A glutamine at the very end of the chain marks one edge of this binding site, which also takes in a helix and a neighbouring strand. It belongs to UPF0102 protein SAMN05660895_0294 from Thermoflavifilum, and the binder is a nanobody. The structures and outcomes here come from computation, with no affinity measured.

Target: MAVHHQTGKEGEMLARQYLEKLGFEILHQNWRDEHREIDIIARKDKLLVFVEVKTRRGYRGGWPEYAIHAKKEADLLTAAQHYLEENPFEGEVRFDVIAIVFDARQQPHVHHIPDALQ

Starting nanobody: QVQLQESGGGLVQAGGSLRLSCAASGNISSRDVFGWYRQAPGKEREFVAGIGRIRAIYADSVKGRFTISRDNAKNTVYLQMNSLKPEDTAVYYCAALILRLPKFYWGQGTQVTVSS

Here is the predicted structure of the unmutated complex.
């Protein structure tokens, strides 16, 4: 229980830092829309990005599932719709995945998948 | 500016099929996201299916029965509804997320009624 909570929290922090290093401004973390949540909402210039963060801690290694789960995708689209109705934006929207994998030595590896809802 | 027009709704017996169409007009990219939502009497509008450039996603309640598809040459999105149940009775709305605005657009809705 505590290890999974800490891993997810570390993953979200690392994803935020990764985006900030790329020049994104973090607008929201864990933005809630009823039962739905968007992990990160960020902008850079005229690009608004809705981000799903996936985090895994493993001692054997292996690649995480990069695709967004179908139910999560439906929730993300609905939450993004509600966000845009409340927060008009002039520019373009994109949906991304950031996967954080901690290897056997507890070192994080960041994999950014832009435009993941193709 | 985008306009969406649904068609194909109607009355059908349980177990039957219907195909909804959504004709879209305006400046639309193949990367824009389309979807279907529905609203039953006394309930909130709920997600049914969505489609991006390639991938389709479905609500759990319709998986295996409904299929969303798009024809970019015609700017038209379809919802094939098979094995219909009375609980599928609702007004069905086409929706589009135009990524470059960005904005969600809604159609006027088409009634689907499934009799037992």
């Amino acid at each position: 229980m505590a290890v999974h909570h800490q891993t997810g929290k570390e993953g979200e922090m690392l994803a935020r830092q990764y985006l900030e290093k790329l020049g994104f401004e973090i607008l929201h973390q864990n933005w809630r829309d009823e039962h739905r949540e968007i992990d990160i909402i960020a902008r850079k210039d005229k690009l608004l990005v809705f981000v799903e963060v996936k985090t895994r801690r493993g001692y054997r290694g292996g690649w995480p599932e990069y695709a967004i789960h179908a139910k999560k995708e439906a929730d993300l689209l609905t939450a993004a719709q509600h966000y845009l109705e409340e927060n008009p934006f002039e520019g373009e929207v994109r949906f991304d995945v950031i996967a954080i994998v901690f290897d056997a030595r507890q070192q994080p590896h960041v994999h950014h998948i832009p435009d993941a809802l193709q | 500016q985008v306009q969406l027009q649904e068609s194909g709704g109607g009355l059908v017996q349980a177990g039957g099929s219907l195909r909804l169409s959504c004709a879209a007009s305006g400046n639309i990219s193949s990367r824009d996201v389309f979807g279907w939502y529905r609203q039953a009497p006394g309930k909130e509008r709920e997600f049914v299916a969505g489609i991006g450039r390639i991938r389709a996603i479905y609500a759990d309640s319709v998986k295996g029965r409904f299929t969303i598809s798009r024809d970019n040459a015609k700017n038209t999105v379809y919802l094939q509804m098979n094995s219909l149940k009375p609980e599928d009775t609702a007004v069905y709305y086409c929706a589009a997320l135009i990524l470059r605005l960005p904005k969600f657009y809604w159609g006027q809705g088409t009634q689907v009624t499934v009799s037992s």

Numbering is sequential along each chain, not by an antibody scheme. At the start, the nanobody's CDR2 meets the target's terminal Q118 and helical E73, CDR1 reaches D115 and L77, and CDR3 runs along the strand carrying V93 and F95. Each variant adds a nanobody mutation to the best design so far and is compared with that design.

As a variant of the starting design, P102R is predicted to be a weaker binder. The CDR3 proline rests against the target's L84, F89 and V93, whereas the arginine variant has no reliable pose. A long, charged side chain probably suits this hydrophobic patch poorly.

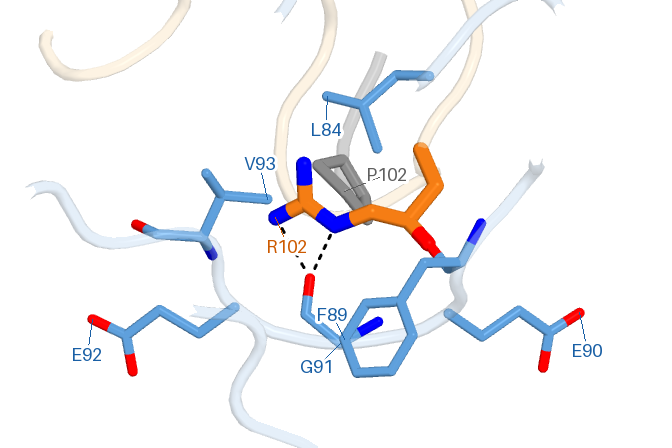
P102R beside target L84, F89 and V93, with the old side chain gray, the new one orange and target residues blue. Each close-up shows one of several predicted models, with close polar atoms joined by dashes; the text counts only contacts that most of the models share.

G52Y probably makes a worse binder, the prediction says. This CDR2 glycine only grazes target L117, and with tyrosine the complex cannot be modelled with confidence. What looks like a gap may be too tight for a ring.

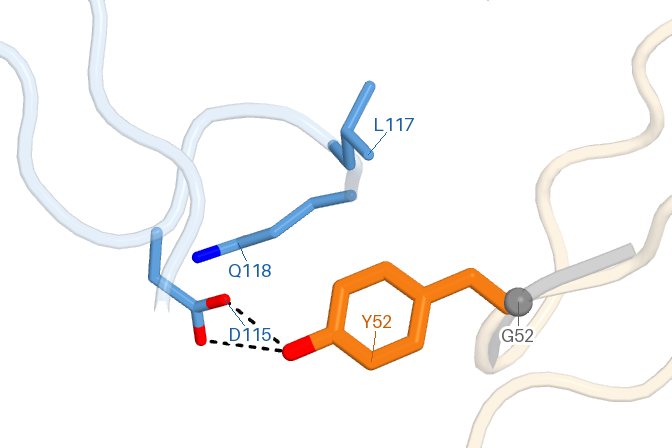
G52Y with target D115, L117 and Q118.

R55G is expected to weaken the complex. In CDR2, R55 forms a salt bridge with target E73, lies against Q118 and hydrogen-bonds to it backbone to backbone. The glycine variant yields no dependable pose, plausibly because it gives up the charge pairing and loosens the loop.

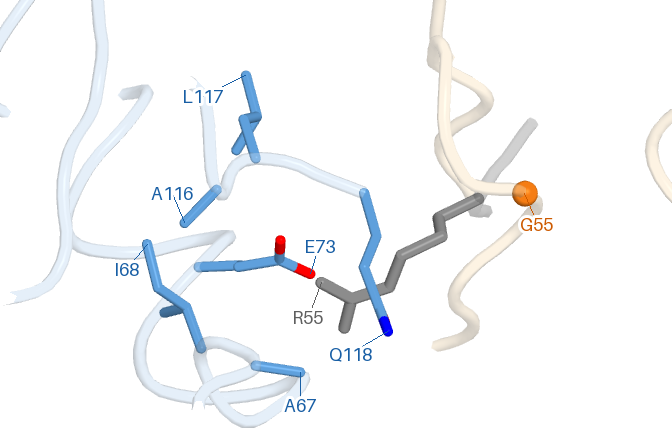
R55G with target I68, E73 and Q118.

The L97I variant is predicted to bind more weakly. The CDR3 leucine sits against target F95, and its isomer leaves the pose uncertain. Isoleucine is similarly hydrophobic but branches closer to the backbone, so shape seems to matter here.

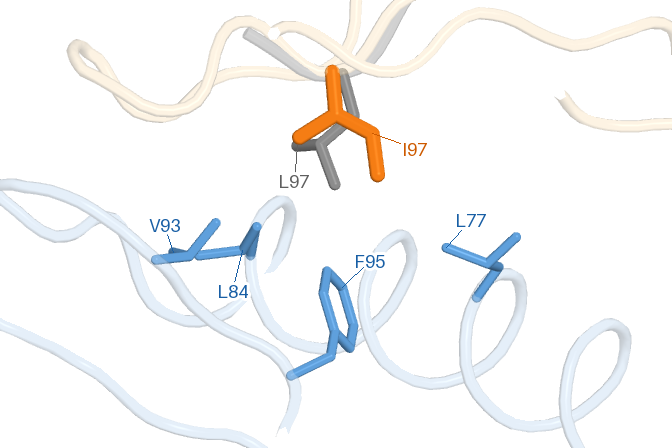
L97I with target L77, V93 and F95.

R100L is probably a worse binder too, as modelled. R100 in CDR3 merely brushes target G91 and E92, yet no trustworthy pose emerges with leucine. Such light contacts explain little, though a greasy side chain may be ill suited beside a glutamate.

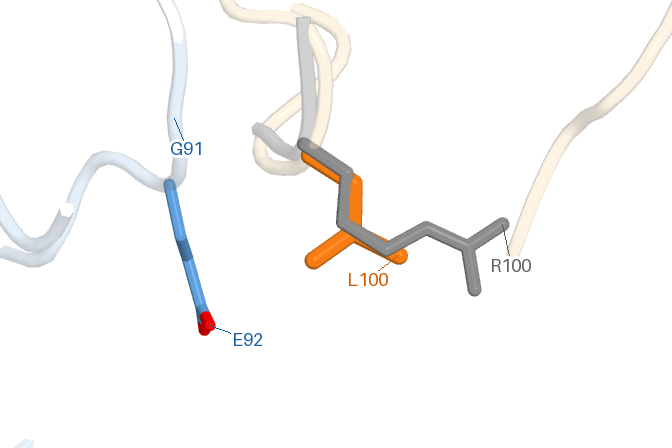
R100L with target G91 and E92.

V33R is expected to strengthen the complex greatly. The CDR1 valine leans on target L77, while arginine reaches a salt bridge with E73 and lies against L117. Elsewhere, the nanobody's R53 and I54 gain backbone hydrogen bonds with Q118, and its I57 meets A70. The added charge pairing appears to seat CDR2 more closely as well. V33R is carried forward.

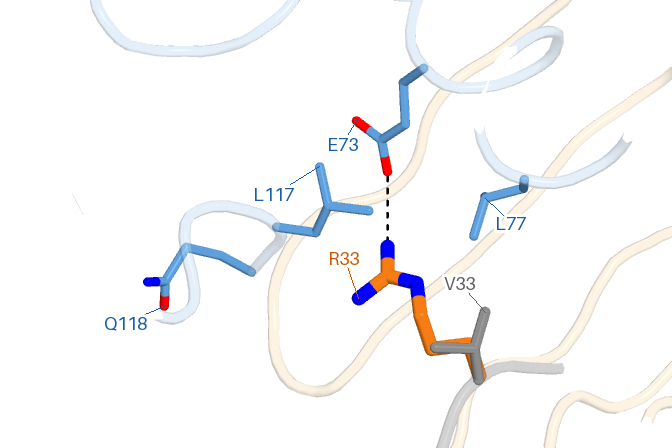
V33R with target E73, L77, L117 and Q118.

As a variant of this new best design, R55A is a weaker binder in the prediction. Alanine keeps the backbone bond and packing with target Q118. It loses the salt bridge to E73 and a hydrogen bond that R55 now donates to the backbone of I68. With glycine also faring worse, the arginine's charged tip seems to matter, even with R33 serving the same glutamate.

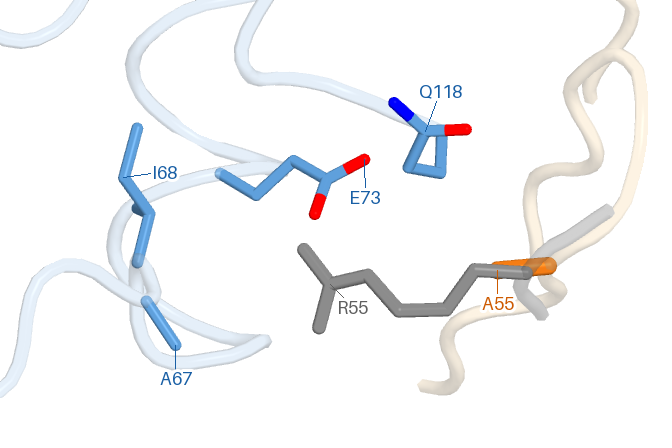
R55A with target I68, E73 and Q118.

I54L is probably a neutral change, according to the model. Either CDR2 residue makes a backbone hydrogen bond with target Q118, and leucine adds some packing there without evident benefit. A main-chain bond can survive a side-chain swap, which may explain the tolerance. The design keeps I54.

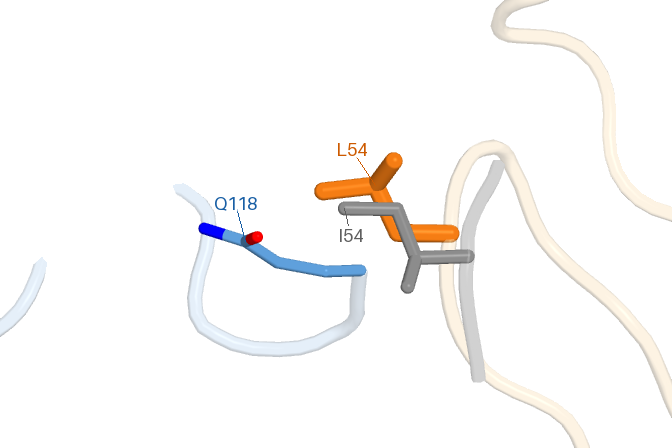
I54L with target Q118.

R31F is expected to weaken the complex severely. In the best design so far, this CDR1 arginine forms salt bridges with target E92 and D115. Phenylalanine has no charge to offer those acids, a likely reason that the variant finds no convincing pose.

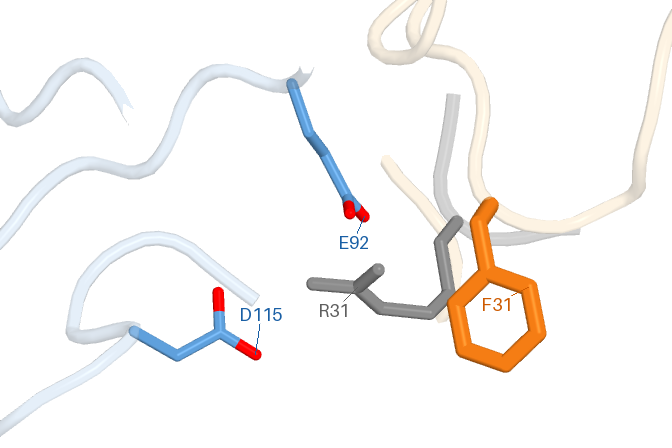
R31F with target E92 and D115.

The G52R variant is predicted to be a far weaker binder. The glycine now just skims target Q118, and arginine leaves the complex without a reliable model. Since tyrosine also fares worse, bulk is the likelier problem, and a positive charge does not make up for it.

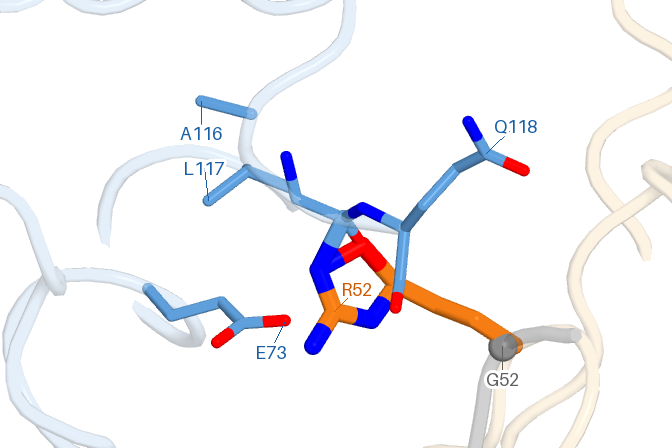
G52R with target E73, L117 and Q118.

L97A is probably a much worse binder, as computed. Alanine is too short to fill leucine's place against target F95, and the pose becomes uncertain. Together with the isoleucine result, this suggests that the spot needs both leucine's reach and its shape.

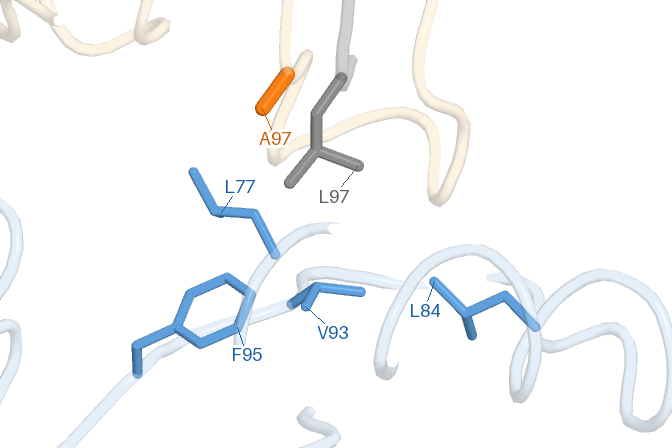
L97A with target L77, V93 and F95.

R31Y is expected to make the complex much weaker. Tyrosine replaces the arginine that pairs with target E92 and D115, and no credible pose results. Its hydroxyl can donate a hydrogen bond, but that is apparently no substitute for a positive charge.

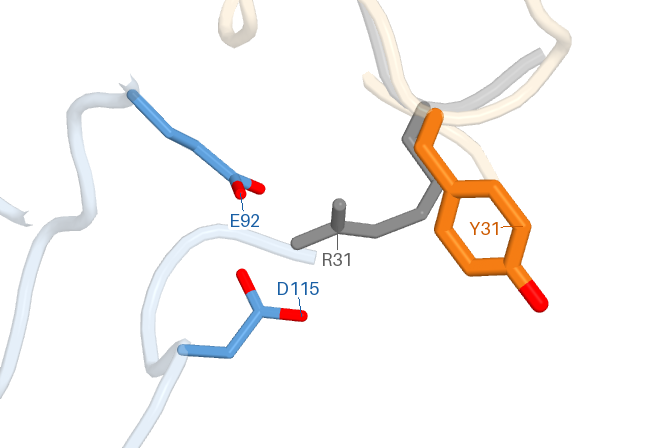
R31Y with target E92 and D115.

As a variant of the best design so far, I57F is predicted to bind far more weakly. The CDR2 isoleucine lies on the target helix at A70, E73 and A74. Phenylalanine keeps these contacts and adds L77, but the nanobody's R55 loses its hydrogen bond to target I68. The ring may disturb the loop's fit, so broader contact need not be better contact.

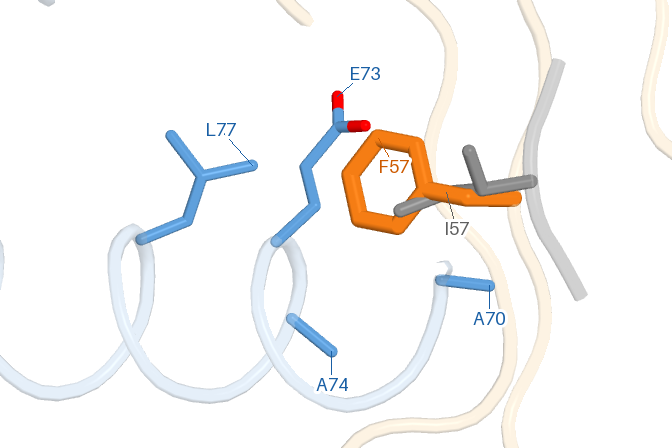
I57F with target A70, E73, A74 and L77.

I57Y is likewise modelled as a much worse binder. Tyrosine retains target A70 and E73 but lets go of A74, while the nanobody's I54 gains packing on Q118. The two aromatic variants alter different contacts, and neither change clearly explains so large a drop. Their shared bulk is the simplest suspect.

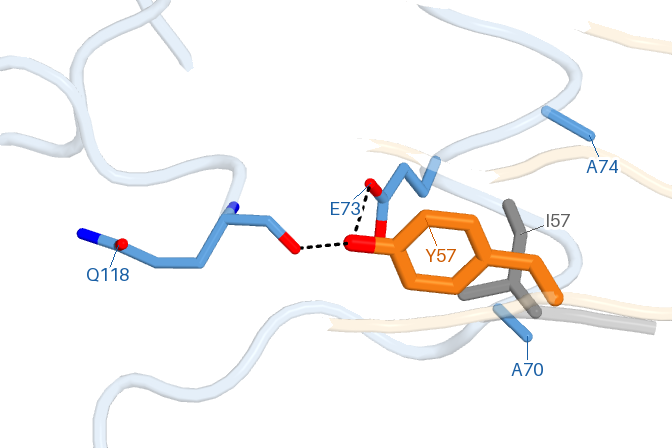
I57Y with target A70, E73, A74 and Q118.

R100N is expected to leave the complex about as strong as before. Asparagine, like arginine, only grazes target G91 and E92. Set beside the earlier leucine variant, this hints that polarity matters more than charge here. R100 stays.

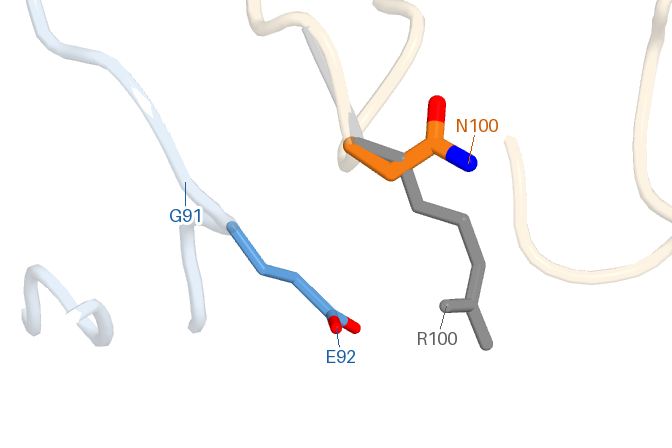
R100N with target G91 and E92.

The L101E variant is predicted to be a stronger binder. The CDR3 leucine has lost its starting backbone hydrogen bond to target G91 and by now only brushes F89, E90 and G91. With glutamate, that bond returns. Because it involves the main chain, the side chain's role is probably indirect, perhaps by being more comfortable in solvent. L101E is carried forward.

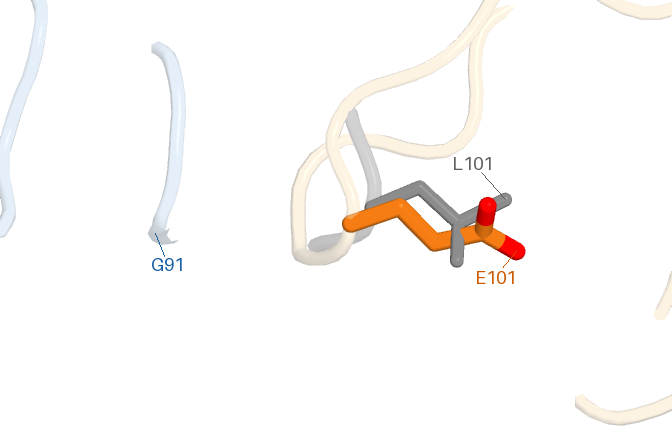
L101E with target G91.

P102A probably makes a better binder, the prediction indicates. Alanine gives up proline's contact with target L84, keeps F89 and V93, and adds E92. Unlike proline, it has a backbone NH to donate, and the backbone hydrogen bond with G91 shifts from nanobody position 101 to 102. The framework's Y37 also gains a hydrogen bond to target T78. A small residue with a free NH seems to let CDR3 settle against the strand, and P102A is kept.

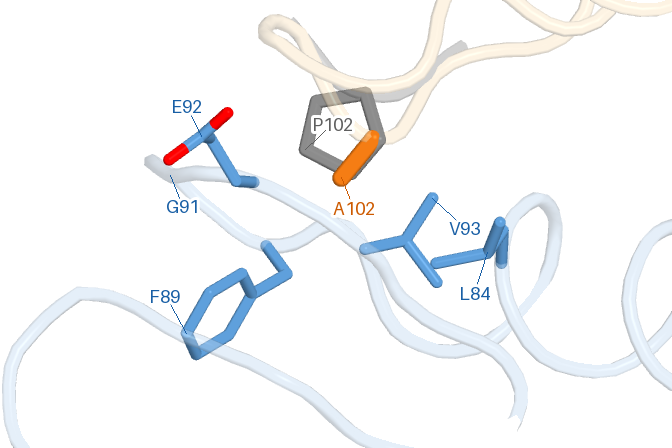
P102A with target L84, F89, G91, E92 and V93.

A102L is expected to weaken the complex sharply. Alanine fits against target F89, E92 and V93 while bonding to G91, but the leucine variant has no dependable pose. Leucine and arginine both have a backbone NH and both fare worse, which points to a shortage of room.

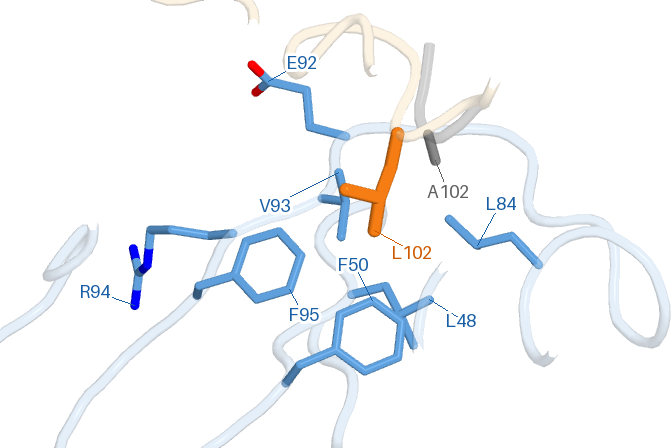
A102L laid onto the earlier design's pose, with target L84, E92, V93 and F95.

The best design overall carries V33R, L101E and P102A. It is predicted to bind far better than the starting nanobody, with a confidently modelled interface.

Final nanobody: QVQLQESGGGLVQAGGSLRLSCAASGNISSRDRFGWYRQAPGKEREFVAGIGRIRAIYADSVKGRFTISRDNAKNTVYLQMNSLKPEDTAVYYCAALILREAKFYWGQGTQVTVSS

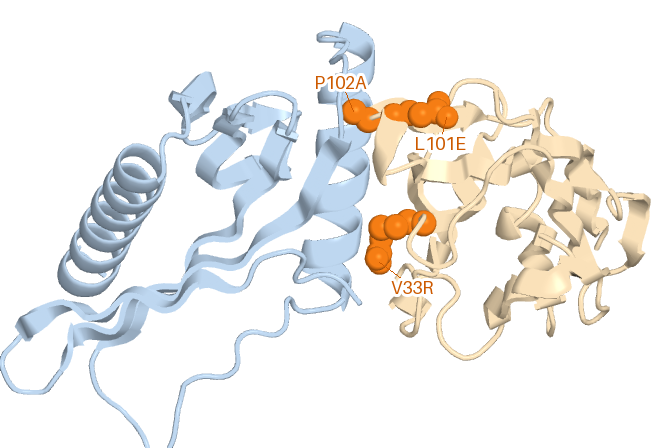
The whole final complex, with the target pale blue, the nanobody pale orange and the side chains that differ from the start as orange spheres.

For this target, the predictions favor positive charges placed against its acidic residues: nanobody R33 and R55 at E73, and R31 at D115. They favor a CDR2 whose backbone, at positions 53 to 55, bonds to the terminal Q118, with glycine at 52 and isoleucine at 57 against the helix. In CDR3, they favor leucine at 97 against target V93 and F95, glutamate over leucine at 101, and alanine at 102. Backbone bonds from 99 and 102 then tie the loop to target V93 and G91. The nanobody's Y37, F47, F104 and W106 complete the contact with the helix, though no variant tests them.

There is some latitude at nanobody position 54, where leucine does as well as isoleucine, and at 100, where asparagine can replace arginine. The predictions argue against large side chains at 52 and 102, aromatic rings at 31 and 57, leucine at 100, trimming R55, and shortening or reshaping L97.